A nanobody against a Capnocytophaga helix-turn-helix protein

The starting design is a nanobody (VHH) of 118 residues, set against a DNA-binding helix-turn-helix protein from Capnocytophaga. The target sequence may represent just one domain of that protein. Every structure and binding outcome described here comes from computational prediction, and none from measurement.

Target sequence: MNNNEILERIKKIRNLRGVKQEYIALQMGMSQSTYSKIENGNQKLTFEVIEKIADVLNIPINHLTQKGIQIIL

Starting nanobody sequence: QVQLQESGGGLVQAGGSLRLSCAASGYTSSLLNYGWYRQAPGKEREFVAAILWSGSTDYADSVKGRFTISRDNAKNTVYLQMNSLKPEDTAVYYCAAPDSGGRRIIYWGQGTQVTVSS

Computed backbone of the complex, before any changes:
């Protein structure tokens, strides 16, 4: 999957779970504005960042990166 | 319940130093990471610094090199050492901790006033 598809999944899962950007940002040790730039594709998305986001959201990383995954939870 | 209580604010001359403390109490086992935020009159609350359980830290650009966040896990306390203070640092400073126990909320302290005079 490309980065834009991964970011769209991150946004969908975060919204479905009612999680604010400020919460994820603080759990990742950064400002909410920095996290927002990442989530909107205005800053480089690294695999390390994807791993941290998956961990904060408490989901397997393949729910973000693998094609064909259904959103069930 | 989780409670966060800041202390150490006050009035200081520009160029001076202050050390803020944030004591966590209650069910603190779900607290891993901490942040400091500040809010000046008429402005939105802004990020100042964060410290992760791993020891990793980050700072707002406006405070890098002047402020240091640290923690004492035995005391459930986080500190903000503020050096080379400027009038623009004047704000209410808030301690924050995101819940890591499944609630996905942020606990906030009541805030402590820091006033830097020229």
């Amino acid at each position: 999957m490309n980065n834009n598809e991964i970011l769209e999944r991150i946004k969908k899962i975060r919204n479905l779970r009612g999680v604010k950007q400020e919460y994820i940002a603080l759990q990742m040790g950064m400002s909410q504005s920095t996290y927002s730039k990442i989530e909107n594709g205005n800053q480089k998305l690294t695999f390390e960042v994807i791993e941290k986001i998956a961990d904060v959201l408490n989901i397997p990383i393949n729910h973000l990166t693998q094609k064909g995954i259904q959103i069930i939870l | 319940q989780v409670q966060l209580q800041e202390s150490g604010g006050g009035l200081v001359q520009a160029g001076g130093s202050l050390r803020l403390s944030c004591a966590a109490s209650g069910y603190t086992s779900s607290l891993l990471n901490y942040g400091w935020y500040r809010q000046a009159p008429g402005k939105e609350r802004e990020f100042v610094a964060a410290i992760l359980w791993s020891g990793s830290t980050d700072y707002a650009d406006s405070v890098k090199g002047r402020f240091t966040i640290s923690r004492d896990n035995a005391k459930n306390t986080v500190y903000l050492q503020m050096n080379s203070l400027k009038p623009e640092d004047t704000a209410v400073y808030y301690c924050a901790a995101p819940d890591s126990g499944g609630r996905r909320i942020i606990y906030w302290g009541q805030g402590t006033q820091v006033t830097v005079s020229s």

Residues are numbered sequentially along each chain, without an antibody numbering scheme. The nanobody lies across a target helix bearing Glu22, Tyr23, Leu26, Gln27 and Met28, and across the loop that follows. In its CDR3, Pro98 and Ile106 rest on the helix, the Asp99 backbone hydrogen-bonds to target Tyr23 and Gln27, and Arg104 reaches target Val19, Tyr23 and Leu57. Ser100 and the CDR1 residue Asn33 also hydrogen-bond to Gln27.

From CDR2, Ala50 and Leu52 sit against target Gly29. The framework takes part too: Tyr37 meets target Leu26, Phe47 covers Met30 and Ser31, and Trp108 lies against Glu22, which forms a salt bridge with the binder's Arg45. Each variant makes one or more swaps in the best design so far, called the incumbent, and is compared with it.

The first variant, containing N33L, is predicted to bind the target far more loosely. Binder Asn33 hydrogen-bonds to target Gln27, whereas with leucine the nanobody has no reliable modelled position. Leucine is similar in size but lacks the amide, so the lost polar pairing is a likely cause. The starting design remains the incumbent.

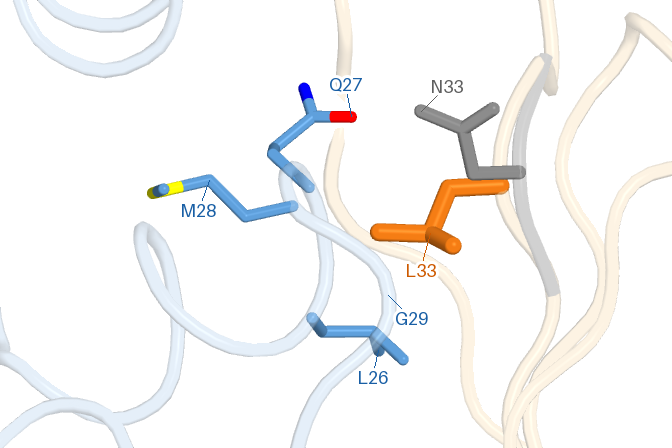
N33L laid onto the earlier design's pose near target Leu26 to Gly29, with the old side chain gray, the new one orange and target residues blue. In every panel, a dashed line is a polar contact in that particular model; a bond that most other predictions lack is treated as absent in the text.

With L52H introduced, predicted affinity rises. Leu52 in CDR2 touches target Met28 and Gly29, while histidine keeps only Met28. Elsewhere, binder Asn33 settles against Gln27 and adds a hydrogen bond to its backbone, Ala50 reaches target Met30, and Trp108 leaves Glu22. The benefit may therefore come from a small shift in how the nanobody sits, more than from the histidine's own contacts. L52H is carried forward.

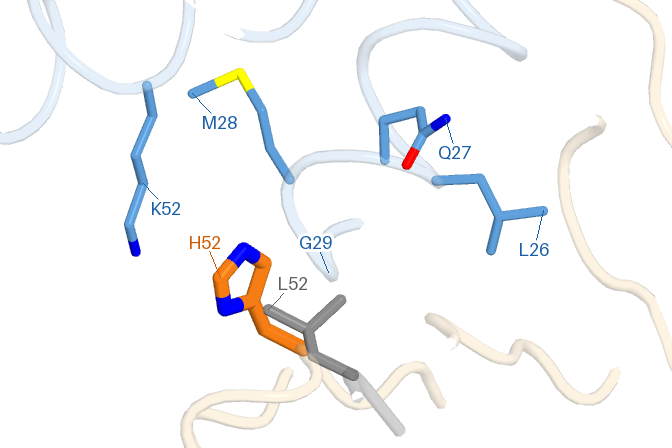
L52H beside target Gln27, Met28, Gly29 and Lys52.

For A96R, the predicted outcome is a large loss of affinity. Ala96, at the base of CDR3, only grazes target Leu26, and the arginine variant cannot be placed with confidence. A light contact need not mean spare room: a long, charged side chain probably crowds the space where the binder meets this leucine. The swap is dropped.

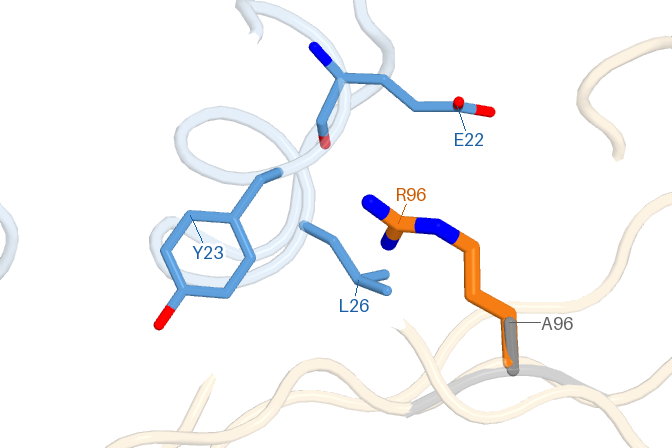
A96R overlaid on the earlier pose, with target Glu22, Tyr23 and Leu26.

A variant combining G35V, D58H and I106N is predicted to perform far worse than the incumbent. Binder Gly35 skims target Leu26. Asp58 in CDR2 lies against target Met30 and hydrogen-bonds to Thr34 and the Ser31 backbone, and Ile106 covers Glu22, Tyr23 and Leu26. No dependable pose survives the swaps. Added bulk at 35, altered hydrogen bonding at 58 and lost hydrophobic surface at 106 are all plausible causes, and they cannot be separated. None is kept.

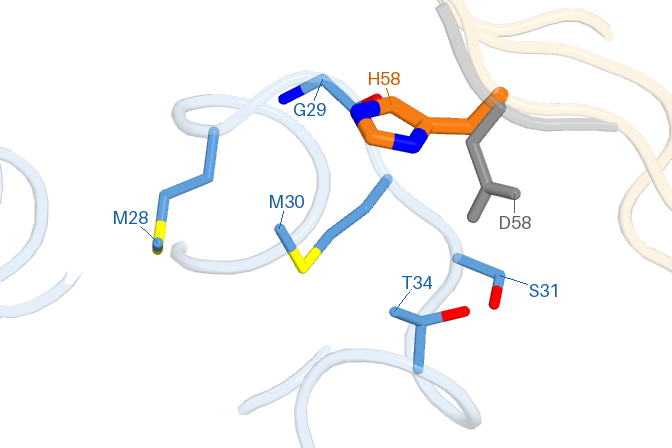
D58H overlaid on the earlier pose, near target Met30, Ser31 and Thr34.

N33L, now made in the His52 background, again gives a sequence expected to bind far more loosely. Here Asn33 lies against target Gln27 and hydrogen-bonds to both its side chain and its backbone. Leucine can make neither bond, and the placement once more becomes uncertain. The same result in two backgrounds strengthens the case for an amide here, and Asn33 stays.

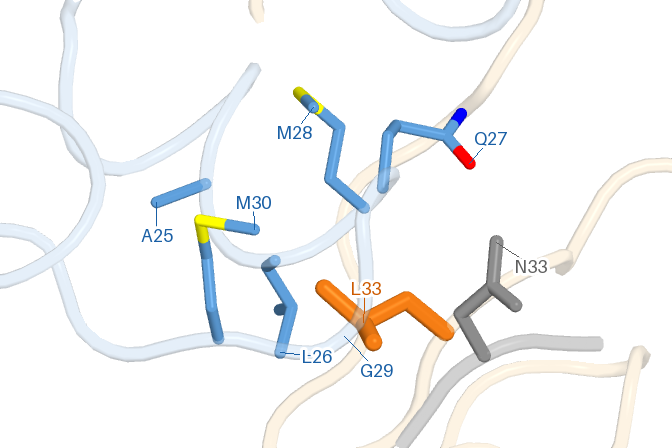
N33L overlaid on the pose of the His52 design, beside target Ala25 to Met30.

With Y34Q, D58Y and A96D introduced together, predicted affinity falls steeply. Binder Tyr34 and Ala96 each make marginal contact with target Leu26, while Asp58 engages Met30, Ser31 and Thr34. The variant has no well-defined position on the target. A carboxylate beside Leu26 could be costly, but so could removing the ring at 34 or adding one at 58. The incumbent stands.

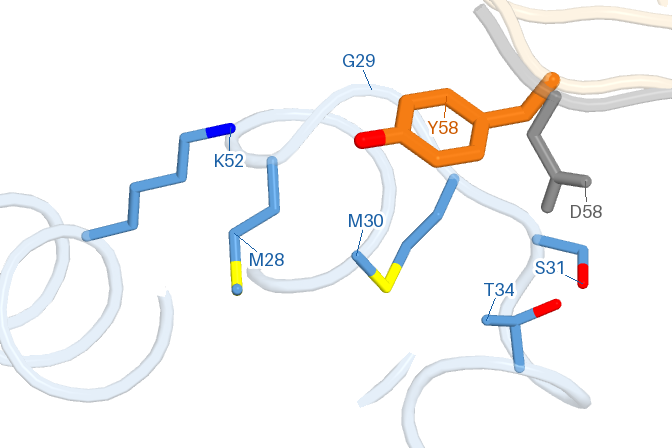
D58Y overlaid on the earlier pose, near target Met30, Ser31, Thr34 and Lys52.

For R104F, the prediction is a gain of affinity. Arg104 in CDR3 lies on target Val19 and Tyr23 and hydrogen-bonds to the Leu57 backbone, but it also brings its positive charge close to target Arg17. Phenylalanine gives up the hydrogen bond and nestles against all four residues. A neutral ring probably suits this largely hydrophobic patch while relieving the repulsion. The gain comes even though binder Ala50 loses Met30 and Asp58 loses its bond to Thr34. Phe104 joins His52 in the incumbent.

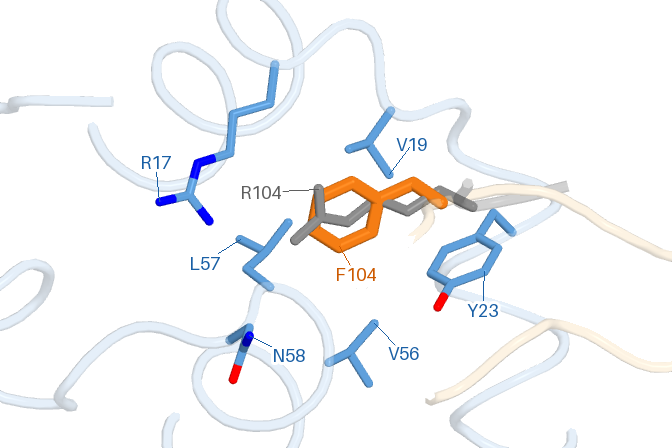
R104F among target Arg17, Val19, Tyr23 and Leu57.

The W53S form is predicted to perform on a par with the incumbent. Neither tryptophan nor serine at this CDR2 position makes lasting contact with the target, which may explain why so great a change in size matters so little. The incumbent keeps Trp53.

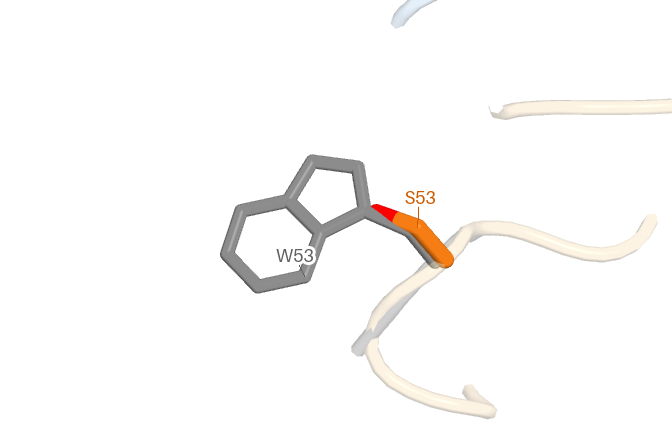
W53S, with no target residue close enough to be drawn.

The sequence containing H52L, W53S and D58S is predicted to bind more tightly. Restored Leu52 touches target Gly29 as well as Met28, and Ser53 stays clear of the target. Ser58 trades the aspartate's contacts with Met30 and the Ser31 backbone for a hydrogen bond to the Gly29 backbone. Binder Asn33 gives up its close fit and backbone bond to Gln27 but keeps the side-chain bond.

Glycine leaves its backbone accessible, so a short hydroxyl side chain is a reasonable partner for Gly29. Still, no swap can take the credit alone: W53S was neutral by itself, and histidine outperformed leucine in an earlier background. All three are carried forward, alongside Phe104.

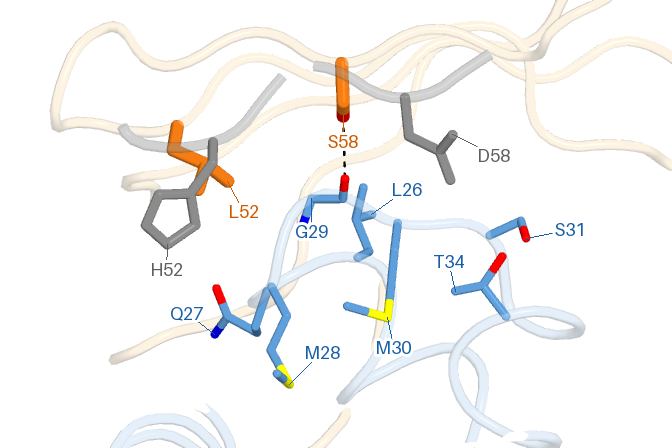
H52L and D58S along target Met28, Gly29, Met30 and Ser31.

With P98Q introduced, modelled affinity falls sharply. Binder Pro98 sits at the heart of the interface, against target Tyr23, Leu26 and Gln27, and the glutamine variant finds no convincing placement. Proline offers a compact nonpolar surface and restrains the backbone, so its removal may both spoil the fit and loosen CDR3. Pro98 is retained.

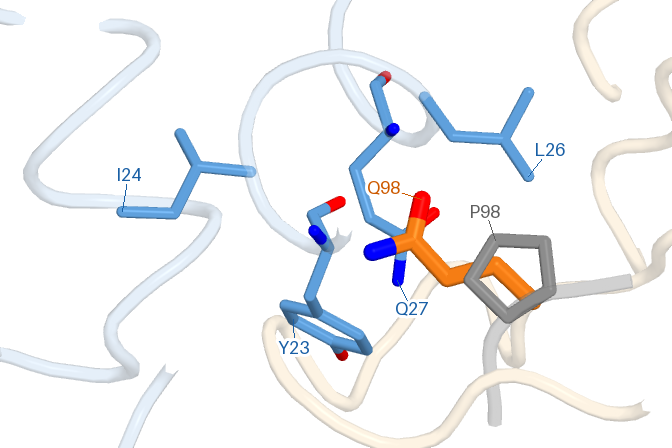
P98Q overlaid on the earlier pose, facing target Tyr23, Leu26 and Gln27.

For the reversion F104R, the predicted outcome is a loss of affinity. In this incumbent, Phe104 rests on target Val19, Tyr23 and Leu57. Arginine keeps the first two and regains its bond to the Leu57 backbone, but again approaches target Arg17, and binder Asp99 loses its backbone bond to Gln27. Tested in both directions, this position favors the neutral ring over the positive charge. Phe104 stays.

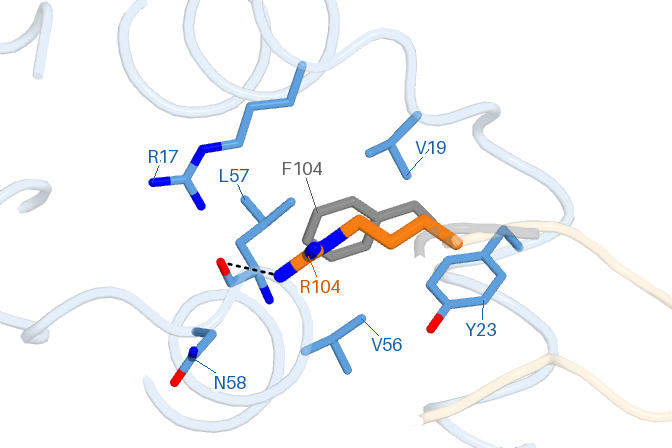
F104R beside target Arg17, Val19, Tyr23 and Leu57.

The form carrying G35Q, L52W and G102K is expected to perform far worse than the incumbent. Binder Gly35 and Gly102 just brush target Leu26 and Asn58, respectively, while Leu52 fits against Met28 and Gly29. After the swaps, the docking is unresolved. Each adds bulk, and two remove glycines that may permit close approach or unusual backbone angles, but the blame cannot be assigned. All are discarded.

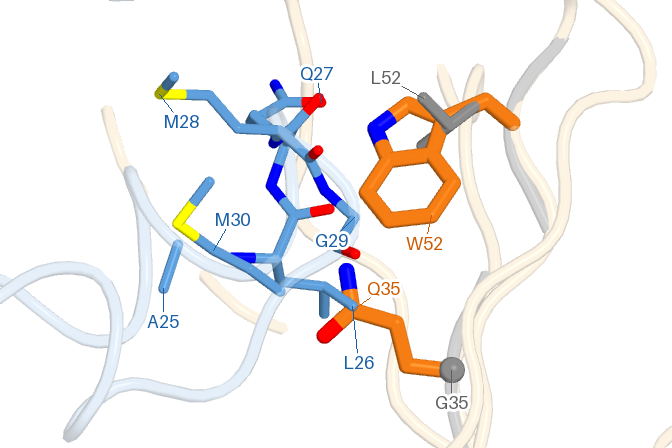
L52W and G35Q overlaid on the earlier pose, along target Ala25 to Met30.

The sequence containing N33K, A50D and S58E is predicted to bind far more loosely. In the incumbent, Asn33 bonds to target Gln27, Ala50 touches Gly29, and Ser58 bonds to the Gly29 backbone. The variant yields no trustworthy pose. Three small, neutral side chains have become larger and charged against an uncharged stretch of target, where they may have to shed water without finding a countercharge. Their individual effects are unknown, and none is adopted.

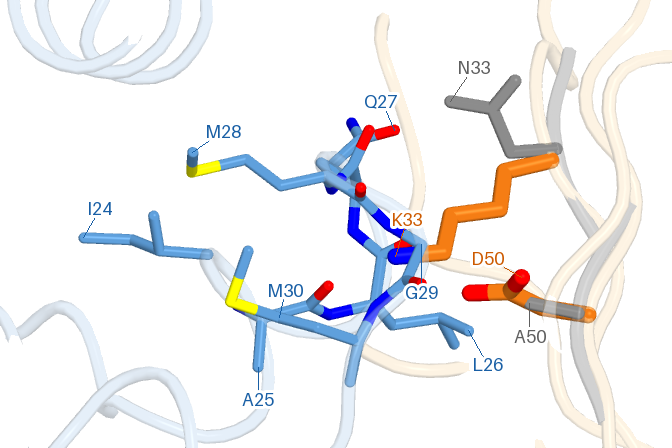
N33K and A50D overlaid on the earlier pose, near target Gln27, Met28 and Gly29.

With N33E introduced alone, predicted affinity drops heavily. The binder's hydrogen bond from Asn33 to target Gln27 gives way to a complex too uncertain to interpret. Glutamate is polar, but it is longer than asparagine, is charged and normally cannot donate a hydrogen bond. Taken with the leucine results, this suggests that the site needs a short, neutral amide and that polarity alone is insufficient. Asn33 stays.

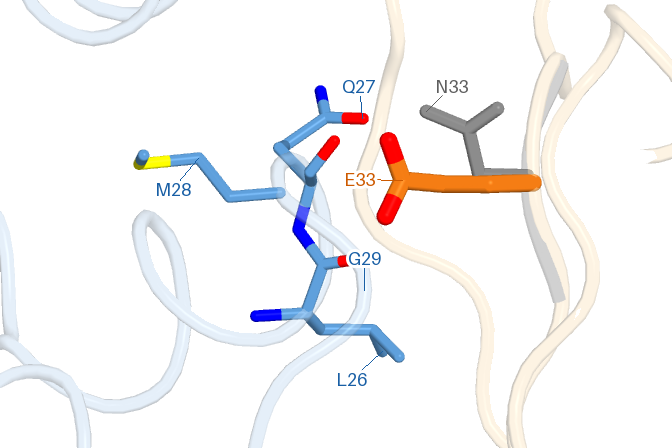
N33E overlaid on the earlier pose, beside target Leu26 to Gly29.

For A96P, S100R and F104D together, the prediction is a large loss of affinity. These CDR3 swaps alter the light touch of Ala96 on target Leu26, the hydrogen bond from Ser100 to Gln27, and the fit of Phe104 against Val19, Tyr23 and Leu57. No reliable arrangement emerges. Aspartate might seem a good partner for target Arg17, but it removes the ring from a hydrophobic patch. Proline could also distort the base of the loop, so the cause remains open. The incumbent is unchanged.

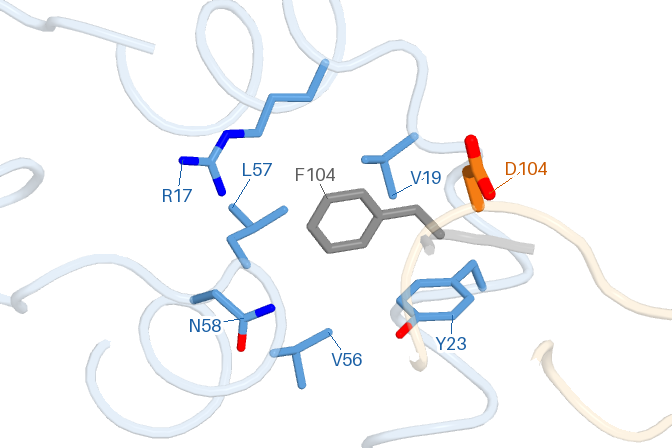
F104D overlaid on the earlier pose, among target Arg17, Val19, Tyr23 and Leu57.

The form with L52E, S100Q and I106N is predicted to perform far worse than the incumbent. Binder Glu52 keeps the leucine's contact with Gly29, loses Met28 and forms a salt bridge with the target's Lys52. Gln100 has no stable contact to replace the serine's bond to Gln27, and Asn106 holds Tyr23 but not Glu22 or Leu26.

The changes spread further. Binder Asn33 switches from the Gln27 side chain to the backbones of Leu26 and Gln27, Tyr37 leaves Leu26, and Asp99 loses its bond to Gln27. The new salt bridge apparently cannot offset this weakened hold on the helix, and the swaps are rejected together.

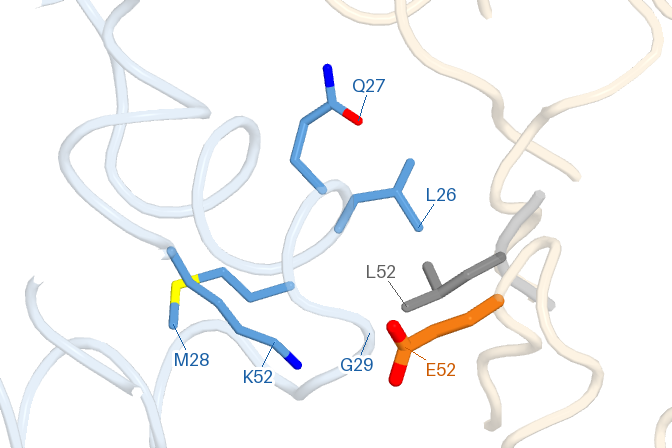
L52E with target Met28, Gly29 and Lys52.

The sequence containing L52F is predicted to bind far more loosely. Phenylalanine touches target Gln27 and Gly29, where leucine touches Met28 and Gly29. Binder Phe47 and Ser58 now press against Gly29, while Ala50 loses it and Asp99 loses its backbone bond to Gln27. The ring, larger than that of histidine, seems to shift the binder out of its preferred fit. Leu52 is kept.

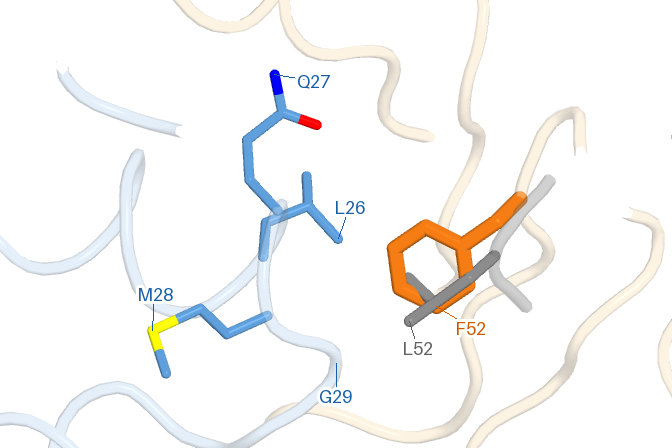
L52F beside target Gln27, Met28 and Gly29.

The best design overall differs from the start by W53S, D58S and R104F, with position 52 back at leucine. Its modelled interface is confident, and it is predicted to bind far better than the starting nanobody.

Final nanobody sequence: QVQLQESGGGLVQAGGSLRLSCAASGYTSSLLNYGWYRQAPGKEREFVAAILSSGSTSYADSVKGRFTISRDNAKNTVYLQMNSLKPEDTAVYYCAAPDSGGRFIIYWGQGTQVTVSS

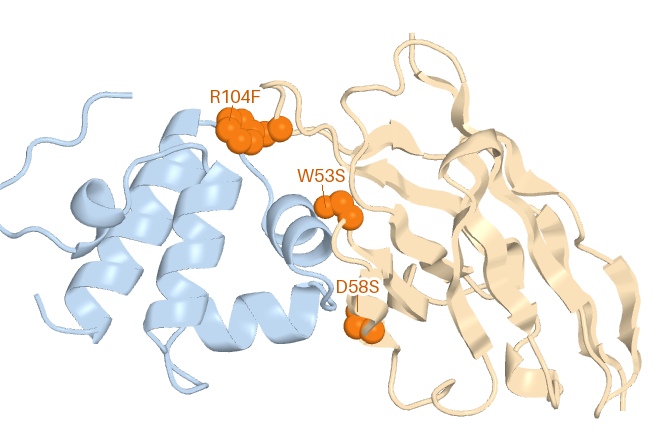
The whole final complex, with the target pale blue, the binder pale orange and the side chains that differ from the start shown as orange spheres.

Against this target, the predictions favor a close, mostly uncharged fit around Tyr23, Leu26 and Gln27. Binder Pro98 and Asn33 have the clearest support, the former as a compact, rigid contact and the latter as a short amide paired with Gln27. Ser100 and the Asp99 backbone complete the hydrogen bonding, while Ile106 and Tyr37 cover Leu26 and Arg45 pairs with Glu22, although none of these was tested alone.

On one flank, target Val19, Tyr23 and Leu57 favor a neutral aromatic ring at binder position 104. On the other, Met28 and Gly29 accept a medium-sized leucine or histidine at 52, with the best design placing small residues at 50 and 58. Position 53 appears tolerant. The predictions argue against a positive charge near target Arg17, leucine or glutamate at binder position 33, a large ring at 52, and a long, charged side chain at 96, however slight the alanine's contact may look.